# Minibinder substitutions against a fibronectin-binding protein

The target is a fibronectin-binding protein from Rhodobacterales.

Target sequence: MATLATAGQAHDSQILDIAGQYTAQGRHPDGRAYTGPVEIFQQGSEVEIYWSIDGHSYQGRGNVQGRIVTVNWGAATPIVYVVTGRELHGTWDSGTGLERLIPR

Starting binder sequence: MKLKDSIKLTDEAFGLVVKELERTGDKLALKIWEELRASFKEAVLKHMKIFGLNKKKAKEFLKFIKEALKDYLLKEAERRSQ

Predicted complex (target, then binder):
Amino acid sequence: MATLATAGQAHDSQILDIAGQYTAQGRHPDGRAYTGPVEIFQQGSEVEIYWSIDGHSYQGRGNVQGRIVTVNWGAATPIVYVVTGRELHGTWDSGTGLERLIPR
Amino acid sequence: MKLKDSIKLTDEAFGLVVKELERTGDKLALKIWEELRASFKEAVLKHMKIFGLNKKKAKEFLKFIKEALKDYLLKEAERRSQ
């Protein structure tokens, strides 16, 4: 009668897999557009993100929880994405910068 | 901003997407929304909480997210129908 005893947590992980290569399309707080490649590395809920934007490299570390990804990249506030299908849509600089990550 | 206000603004934004899909008859997109709704709303509310968005910033964020949601739902429905 094993079928009745195991109906609980079938698996613990609803951790979205967001690892891969993306193109960032964003807007600086002052309104200037930017674009560039982004790579996301992931182990469990932990991520490392590497941006290359207009010849400048940036690195961040973050965490996936549900559909939200909170990334600390050295600024005073994080960039926080909502996972929207295979894309990430987020804001930075306390909501004044925008960024969309589109899978390549 | 108070949680009740965040929920109201979020529900209003999602409602606009749903109404548009209903007007155009996008039944598969609406089904996909039903699959996504709870987890997506949770993430949106959490984003607004993390940044402590005021009403103005919340509306700007929700405009960005509403466009993303609509685009995803239509593209995913198209993908599933192939």
């Amino acid at each position: 009668m094993a079928t009745l005893a195991t109906a609980g947590q079938a698996h613990d992980s609803q951790i979205l897999d967001i690892a891969g290569q993306y193109t960032a399309q964003g807007r600086h707080p002052d309104g200037r557009a930017y674009t560039g490649p982004v790579e996301i590395f992931q182990q469990g809920s932990e991520v490392e993100i590497y941006w290359s934007i207009d010849g400048h490299s940036y690195q961040g570390r973050g965490n996936v929880q549900g559909r939200i990804v909170t990334v600390n990249w050295g600024a005073a506030t994080p960039i926080v994405y909502v996972v929207t299908g295979r894309e990430l849509h987020g804001t930075w600089d306390s909501g004044t910068g925008l960024e969309r990550l589109i899978p390549r | 901003m108070k949680l009740k206000d965040s929920i109201k603004l979020t529900d209003e934004a999602f409602g606009l997407v749903v109404k548009e899909l209903e007007r155009t008859g996008d039944k598969l997109a609406l089904k996909i929304w039903e699959e996504l709704r709870a987890s997506f709303k949770e993430a949106v509310l959490k984003h607004m909480k993390i940044f402590g968005l005021n009403k103005k910033k919340a509306k700007e964020f929700l405009k960005f997210i509403k466009e993303a949601l609509k685009d995803y739902l239509l593209k995913e429905a198209e993908r599933r129908s192939q």

All structures and binding outcomes here are computed predictions, not laboratory measurements.

## Trial 1: A43L, F51T and Y72S

Q: With A43L, F51T and Y72S, is the binder predicted to hold the target more firmly?

A: No, far less firmly, and the model finds no reliable placement for it. In the starting binder, A43 and F51 on helix 2 lie against target R67 and V82 and target P78, V80, T91 and S94, respectively. Binder Y72, on helix 3, covers target T84 and G85. Leucine may crowd its site while the other substitutions strip away packing surface. The starting sequence remains the working design.

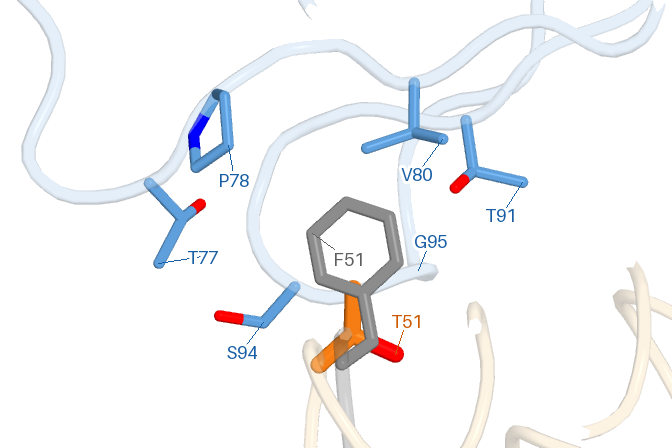
F51T near target P78, V80, T91 and S94, with the old side chain gray, the new one orange and target residues blue. These views use one predicted model apiece and draw its polar contacts as dashes; some don't hold up in repeat predictions, and the text doesn't count them.

## Trial 2: I65M

Q: Will I65M let the modelled binder engage the target more strongly?

A: Yes, the prediction is stronger binding. On helix 3, isoleucine touches target V82, while methionine keeps that contact and also reaches target H89. Its longer, flexible nonpolar chain probably fills the space better. I65M enters the working design.

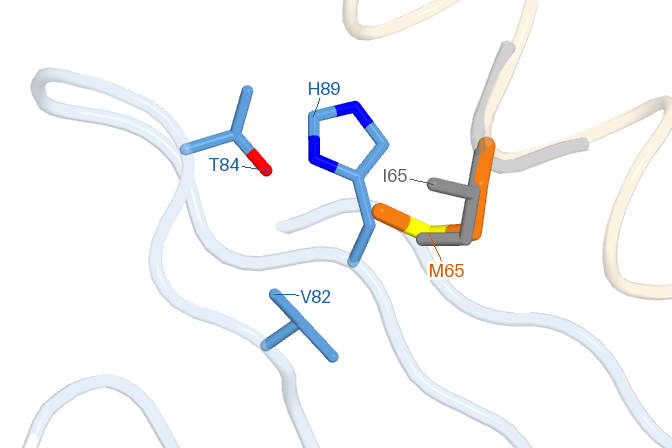
I65M beside target V82, T84 and H89.

## Trial 3: F40H

Q: What does F40H do to the predicted strength of the complex?

A: It weakens the modelled complex greatly, leaving the binder's position uncertain. Binder F40, on helix 2, rests against target R67, V82 and T84. Histidine's smaller, more polar ring is probably a poor cover for this patch. F40 stays.

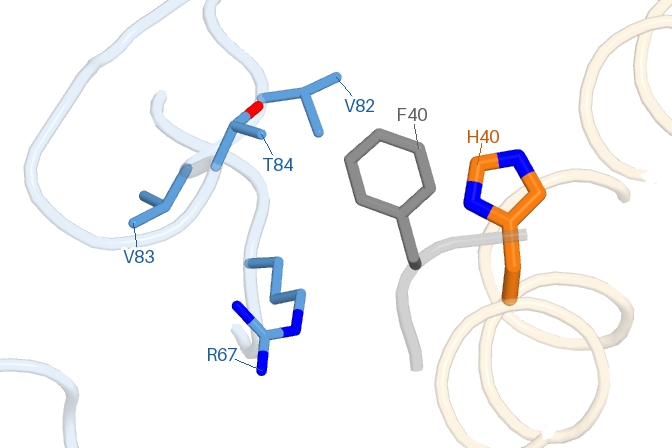
F40H overlaid on the working design's pose, with target R67, V82 and T84.

## Trial 4: T24R, K59R and E60I

Q: Briefly: T24R, K59R and E60I, and predicted binding?

A: They improve it greatly in the model. Binder positions 24 (helix 1) and 59 (helix 3) make no lasting target contact before or after. On helix 3, E60 forms a salt bridge with target R27, which isoleucine only grazes. These contacts do not explain the gain, and no single substitution can take the credit. All three are carried forward.

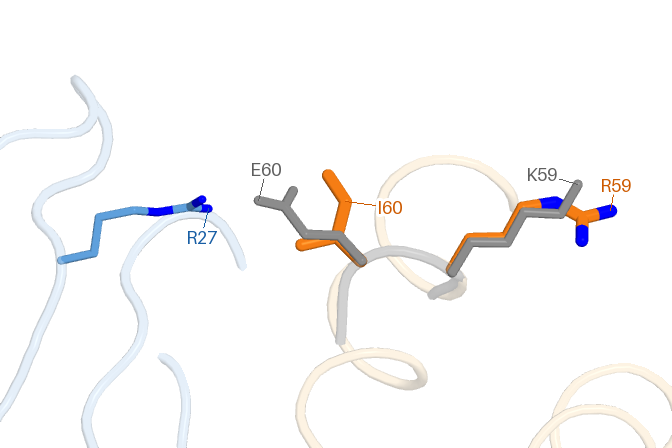
E60I and K59R with target R27.

## Trial 5: S39K, H47M and F51H

Q: Classify the effect of S39K, H47M and F51H on computed binding as increased, decreased or unchanged.

A: Computed binding is sharply decreased. All three sit on helix 2. Lysine loses serine's hydrogen bond to target R67. Methionine still fits against the target but gives up histidine's hydrogen bonds to target T91 and the V80 backbone. Binder H51 bonds to the target T91 backbone but lacks phenylalanine's contacts with target P78 and S94. Binder L36 and A43 also part from target R67. The lost hydrogen bonds plausibly contribute, and nothing is kept.

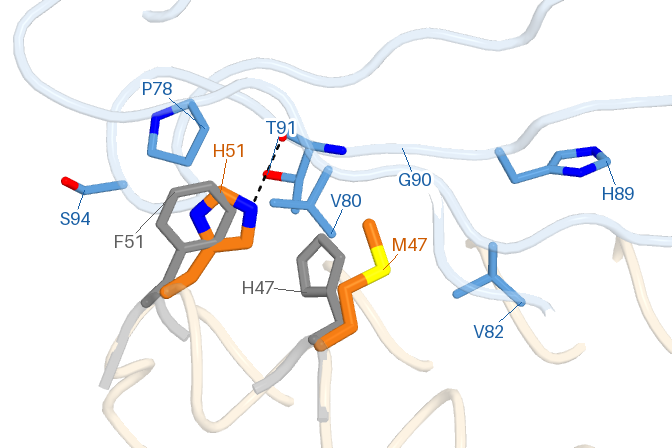
H47M and F51H among target P78, V80, V82 and T91.

## Trial 6: F64Y

Q: Could F64Y give the binder a tighter predicted hold?

A: No, a much looser hold is predicted. Binder F64, on helix 3, nestles among target H89, G90, L98, E99 and R100. Tyrosine hydrogen-bonds to the backbone of target E99 and R100 but packs only against H89 and L98, and binder F40 loses target R67. Accommodating the polar hydroxyl may cost more than its bonds repay. F64 stays.

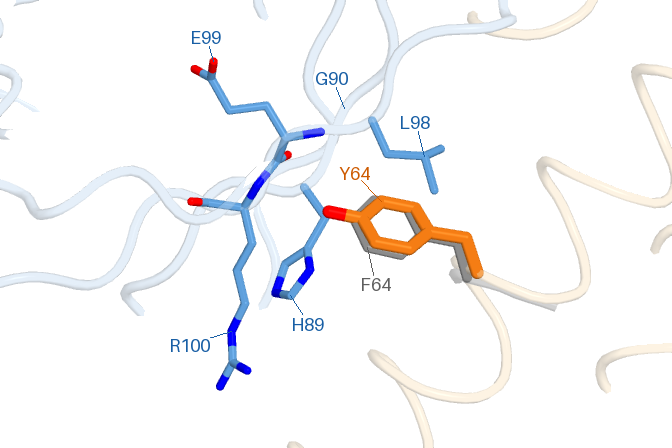
F64Y beside target H89, L98, E99 and R100.

## Trial 7: F51Y and F61I

Q: With F51Y and F61I, would the modelled binder hold on more firmly?

A: No, far less firmly, with no dependable bound arrangement predicted. Binder F51 and F61 (helix 3) both touch target T91, and F51 also meets target P78, V80 and S94. The added hydroxyl may not fit, or the shorter isoleucine may leave a gap. Neither is adopted.

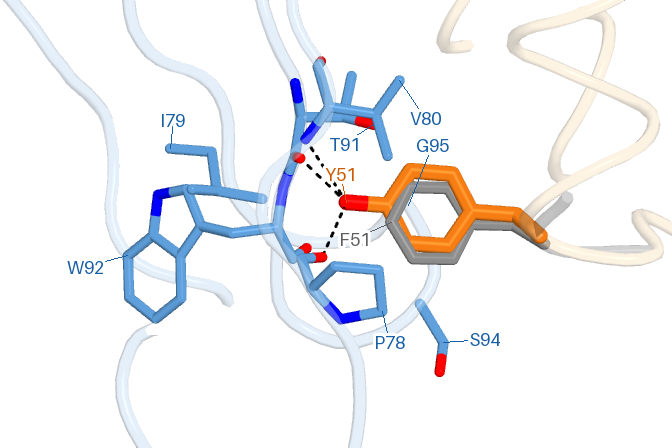
F51Y near target P78, V80, T91 and S94.

## Trial 8: F61L, F64Q and E76L

Q: Will F61L, F64Q and E76L make the predicted engagement stronger?

A: No, it is predicted to be much weaker, and the binder cannot be placed with confidence. These helix 3 substitutions remove the ring against target T91 and the ring beside target H89 and L98, while binder E76 has no stable target contact to lose. Reduced nonpolar packing is a likely cause. The working design is unchanged.

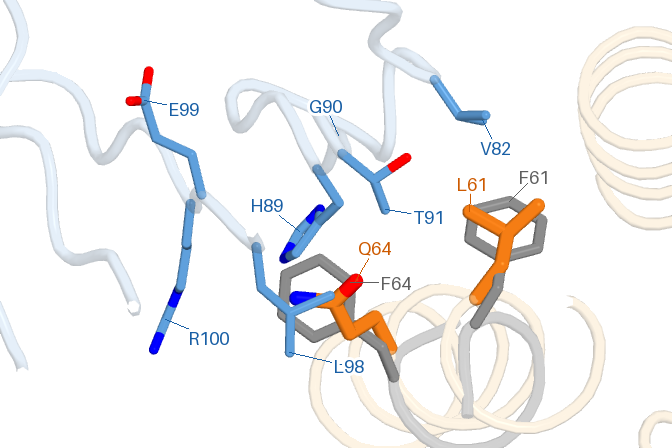
F64Q and F61L overlaid on the working design's pose, with target H89, T91 and L98.

## Trial 9: F40N, F51Q and A68H

Q: What do F40N, F51Q and A68H do to the computed strength of the complex?

A: They weaken it in the model. Asparagine trades the broad packing of binder F40 for a hydrogen bond to target T84. Glutamine bonds to target T91 and the backbone of P78 and T91. On helix 3, histidine adds target R100 to alanine's contact with target H89. Elsewhere, contacts shift both ways, with less packing around target R67. Given trial 3, losing F40 may outweigh any gains. The set is dropped.

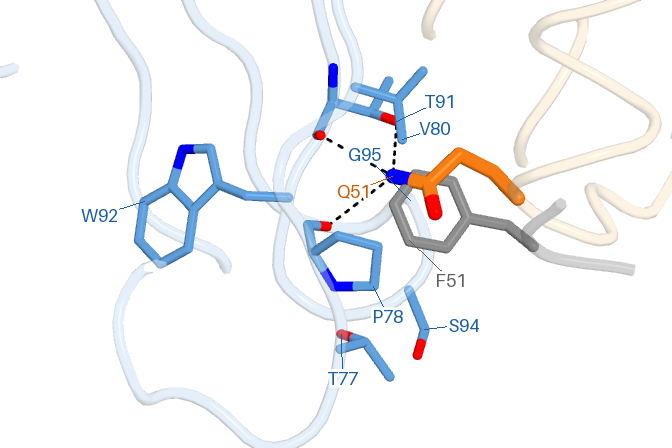
F51Q with target P78, V80 and T91.

## Trial 10: F64E

Q: Briefly: F64E and expected binding?

A: Expected binding is severely impaired. Of phenylalanine's partners, glutamate retains only target H89, losing G90, L98, E99 and R100. New contacts from binder H47 to target V82 and binder A68 to target T84 do not compensate. A charged group is costly to remove from water, which probably makes it unsuitable here. F64 remains.

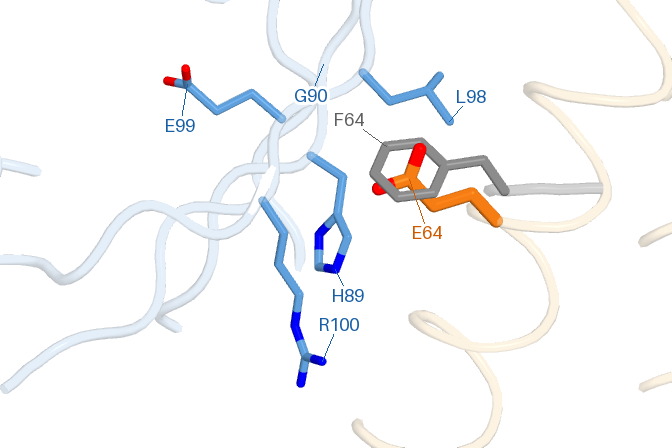
F64E beside target H89, G90, L98 and R100.

## Trial 11: F51Q and Y72L

Q: Is predicted binding increased, decreased or unchanged by F51Q and Y72L?

A: Predicted binding is increased. Glutamine keeps phenylalanine's contact with target V80 and adds hydrogen bonds to target T91 and the backbone of P78 and T91. Its amide, both donor and acceptor, seems suited to these polar groups. Leucine covers target T84 and G85 as tyrosine does. Other contacts shift: binder I60 gains target L98, for example, while binder M65 loses target H89. The substitutions share the credit, and both join the working design.

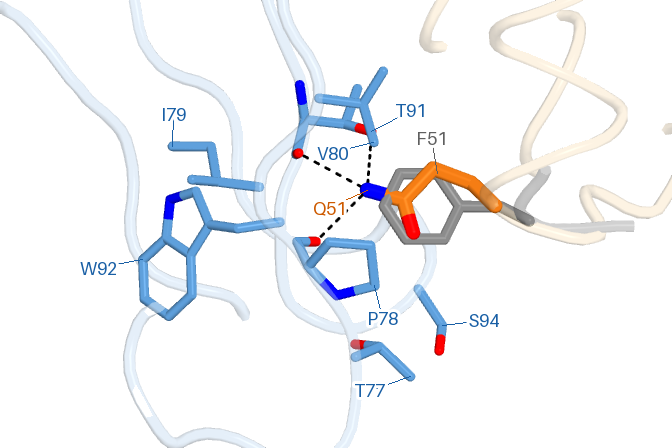
F51Q among target P78, V80, T91 and S94.

## Trial 12: I50R and R80L

Q: Could I50R and R80L tighten the binder's modelled hold?

A: No, the modelled hold is far looser, with no clear binding position. Binder I50, on helix 2, leans on target V80, whereas binder R80, on helix 3, has no persistent target contact. Placing a long, charged arginine against valine is the likelier problem. Both are discarded.

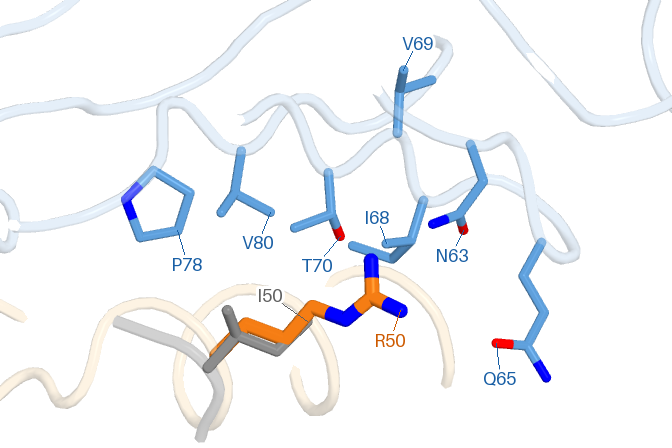
I50R overlaid on the working design's pose, with target I68, T70 and V80.

## Trial 13: H47E, I50Q and L72M

Q: With H47E, I50Q and L72M, is the binder expected to hold on more firmly?

A: No, much less firmly, and no trustworthy complex is predicted. Binder H47 hydrogen-bonds to target T91 and the V80 backbone, and charged glutamate cannot act as a donor the way histidine can. Glutamine also puts a polar group where isoleucine meets target V80. Either may matter more than methionine beside target T84 and G85. None is retained.

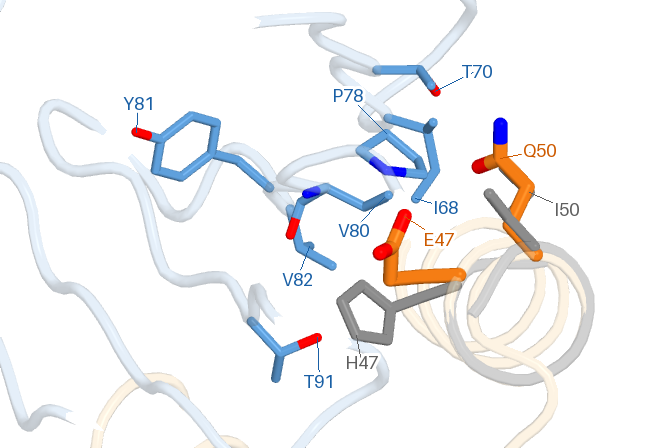
H47E and I50Q overlaid on the working design's pose, with target V80, V82 and T91.

## Trial 14: F40A, A43L and L72I

Q: Will F40A, A43L and L72I let the binder engage more strongly in the model?

A: No, far less strongly, and its modelled placement is unresolved. F40A removes the ring covering target R67, V82 and T84, while A43L adds bulk where alanine already meets target R67, I68 and V82. L72I changes the branching beside target T84 and G85. A gap next to a crowded spot could explain the loss. The working design stands.

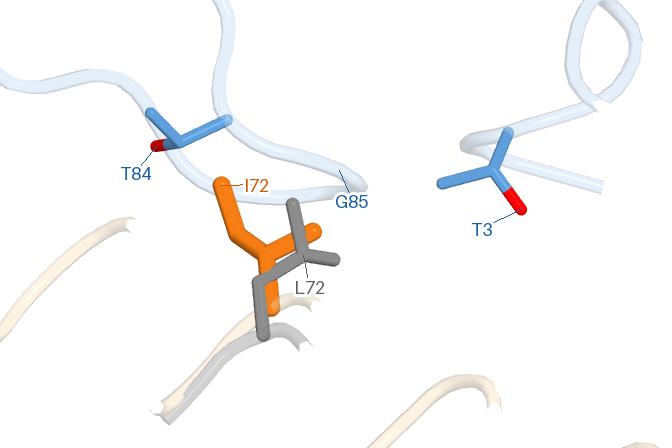
L72I overlaid on the working design's pose, with target T3, T84 and G85.

## Trial 15: F64M

Q: What does F64M do to the predicted strength of the complex?

A: Nothing notable is predicted. Methionine touches target H89 and G90, whereas phenylalanine touches target H89, L98, E99 and R100. Binder K75 also no longer sits near the similarly charged target R100, which might offset the lost packing. With trials 6 and 10, this suggests that nonpolar character matters more here than a ring. The working design keeps F64.

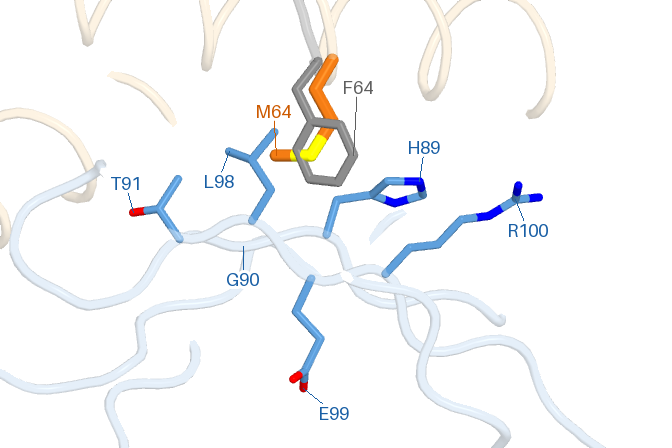
F64M near target H89, G90, L98 and R100.

## Trial 16: E35K, A43M and K57Q

Q: Briefly: E35K, A43M and K57Q, and computed binding?

A: Computed binding is greatly impaired. On helix 2, E35K loses only a faint contact with target Q9. On helix 3, K57Q preserves a hydrogen bond to the target S94 backbone. Methionine keeps alanine's contacts with target R67 and V82 but loses target I68. Binder S39 also loses its bond to target R67, and binder F40 parts from target R67 and V82, suggesting that the larger residue pries its neighbours away. None is carried forward.

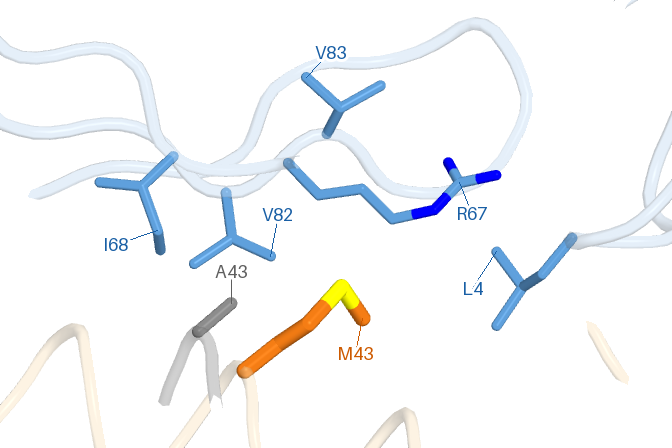
A43M beside target R67, I68 and V82.

## Trial 17: Q51E, I60K and F64S

Q: Classify predicted binding after Q51E, I60K and F64S as increased, decreased or unchanged.

A: It is steeply decreased, and the model settles on no convincing complex. Glutamate lacks the amide donor that binder Q51 offers near target P78 and T91. Lysine puts a charge where isoleucine meets target L98, and serine is probably too small and polar to cover target H89 and L98 as phenylalanine does. Any of these could contribute, and all are dropped.

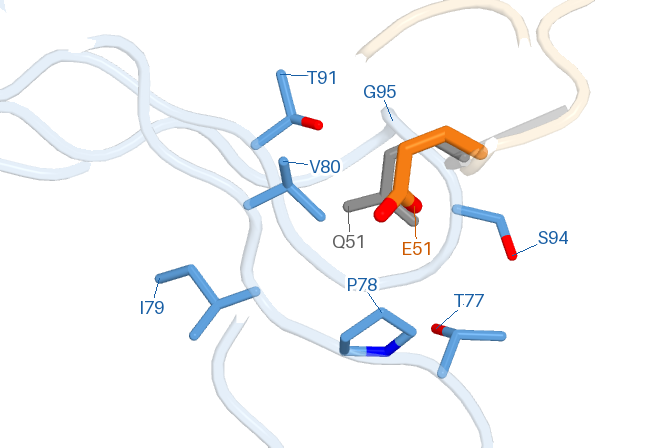
Q51E overlaid on the working design's pose, with target P78, V80 and T91.

## The resulting design

The best design overall is the working design from trial 11. It carries T24R, F51Q, K59R, E60I, I65M and Y72L, has a confidently modelled interface, and is predicted to bind far better than the start.

Final binder sequence: MKLKDSIKLTDEAFGLVVKELERRGDKLALKIWEELRASFKEAVLKHMKIQGLNKKKARIFLKFMKEALKDLLLKEAERRSQ

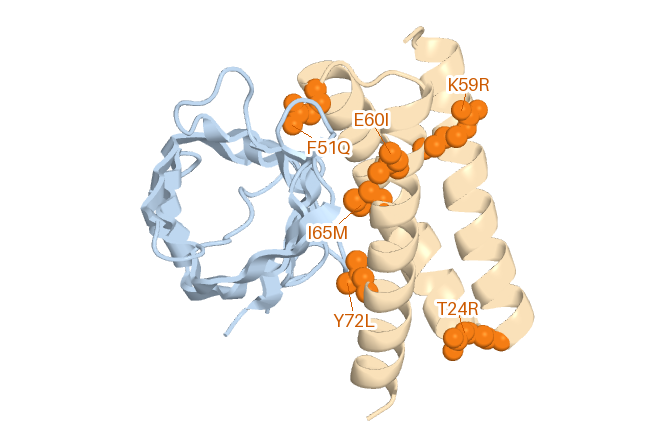
The whole final complex, with the target pale blue, the binder pale orange and side chains that differ from the start as orange spheres.

## What this target wants from a binder

The predictions favor helices 2 and 3 laying mostly nonpolar side chains across the target's strands. Single substitutions give the clearest guidance. Binder position 40 favors phenylalanine over histidine against target R67, V82 and T84. Position 64 favors phenylalanine or methionine beside target H89, and position 65 favors methionine over isoleucine against target V82.

Grouped substitutions support the rest less directly. In the binder, they favor a small alanine at 43, nonpolar I50, I60, F61 and L72, and hydrogen bonding from S39 to target R67, from H47 to target V80 and T91, and from Q51 to target P78 and T91.

The predictions argue against polar or charged groups at binder position 64, even tyrosine's hydroxyl, and against smaller or more polar residues at 40. More tentatively, they disfavor bulk at 43, polar residues at 50, and acidic residues at 47 or 51.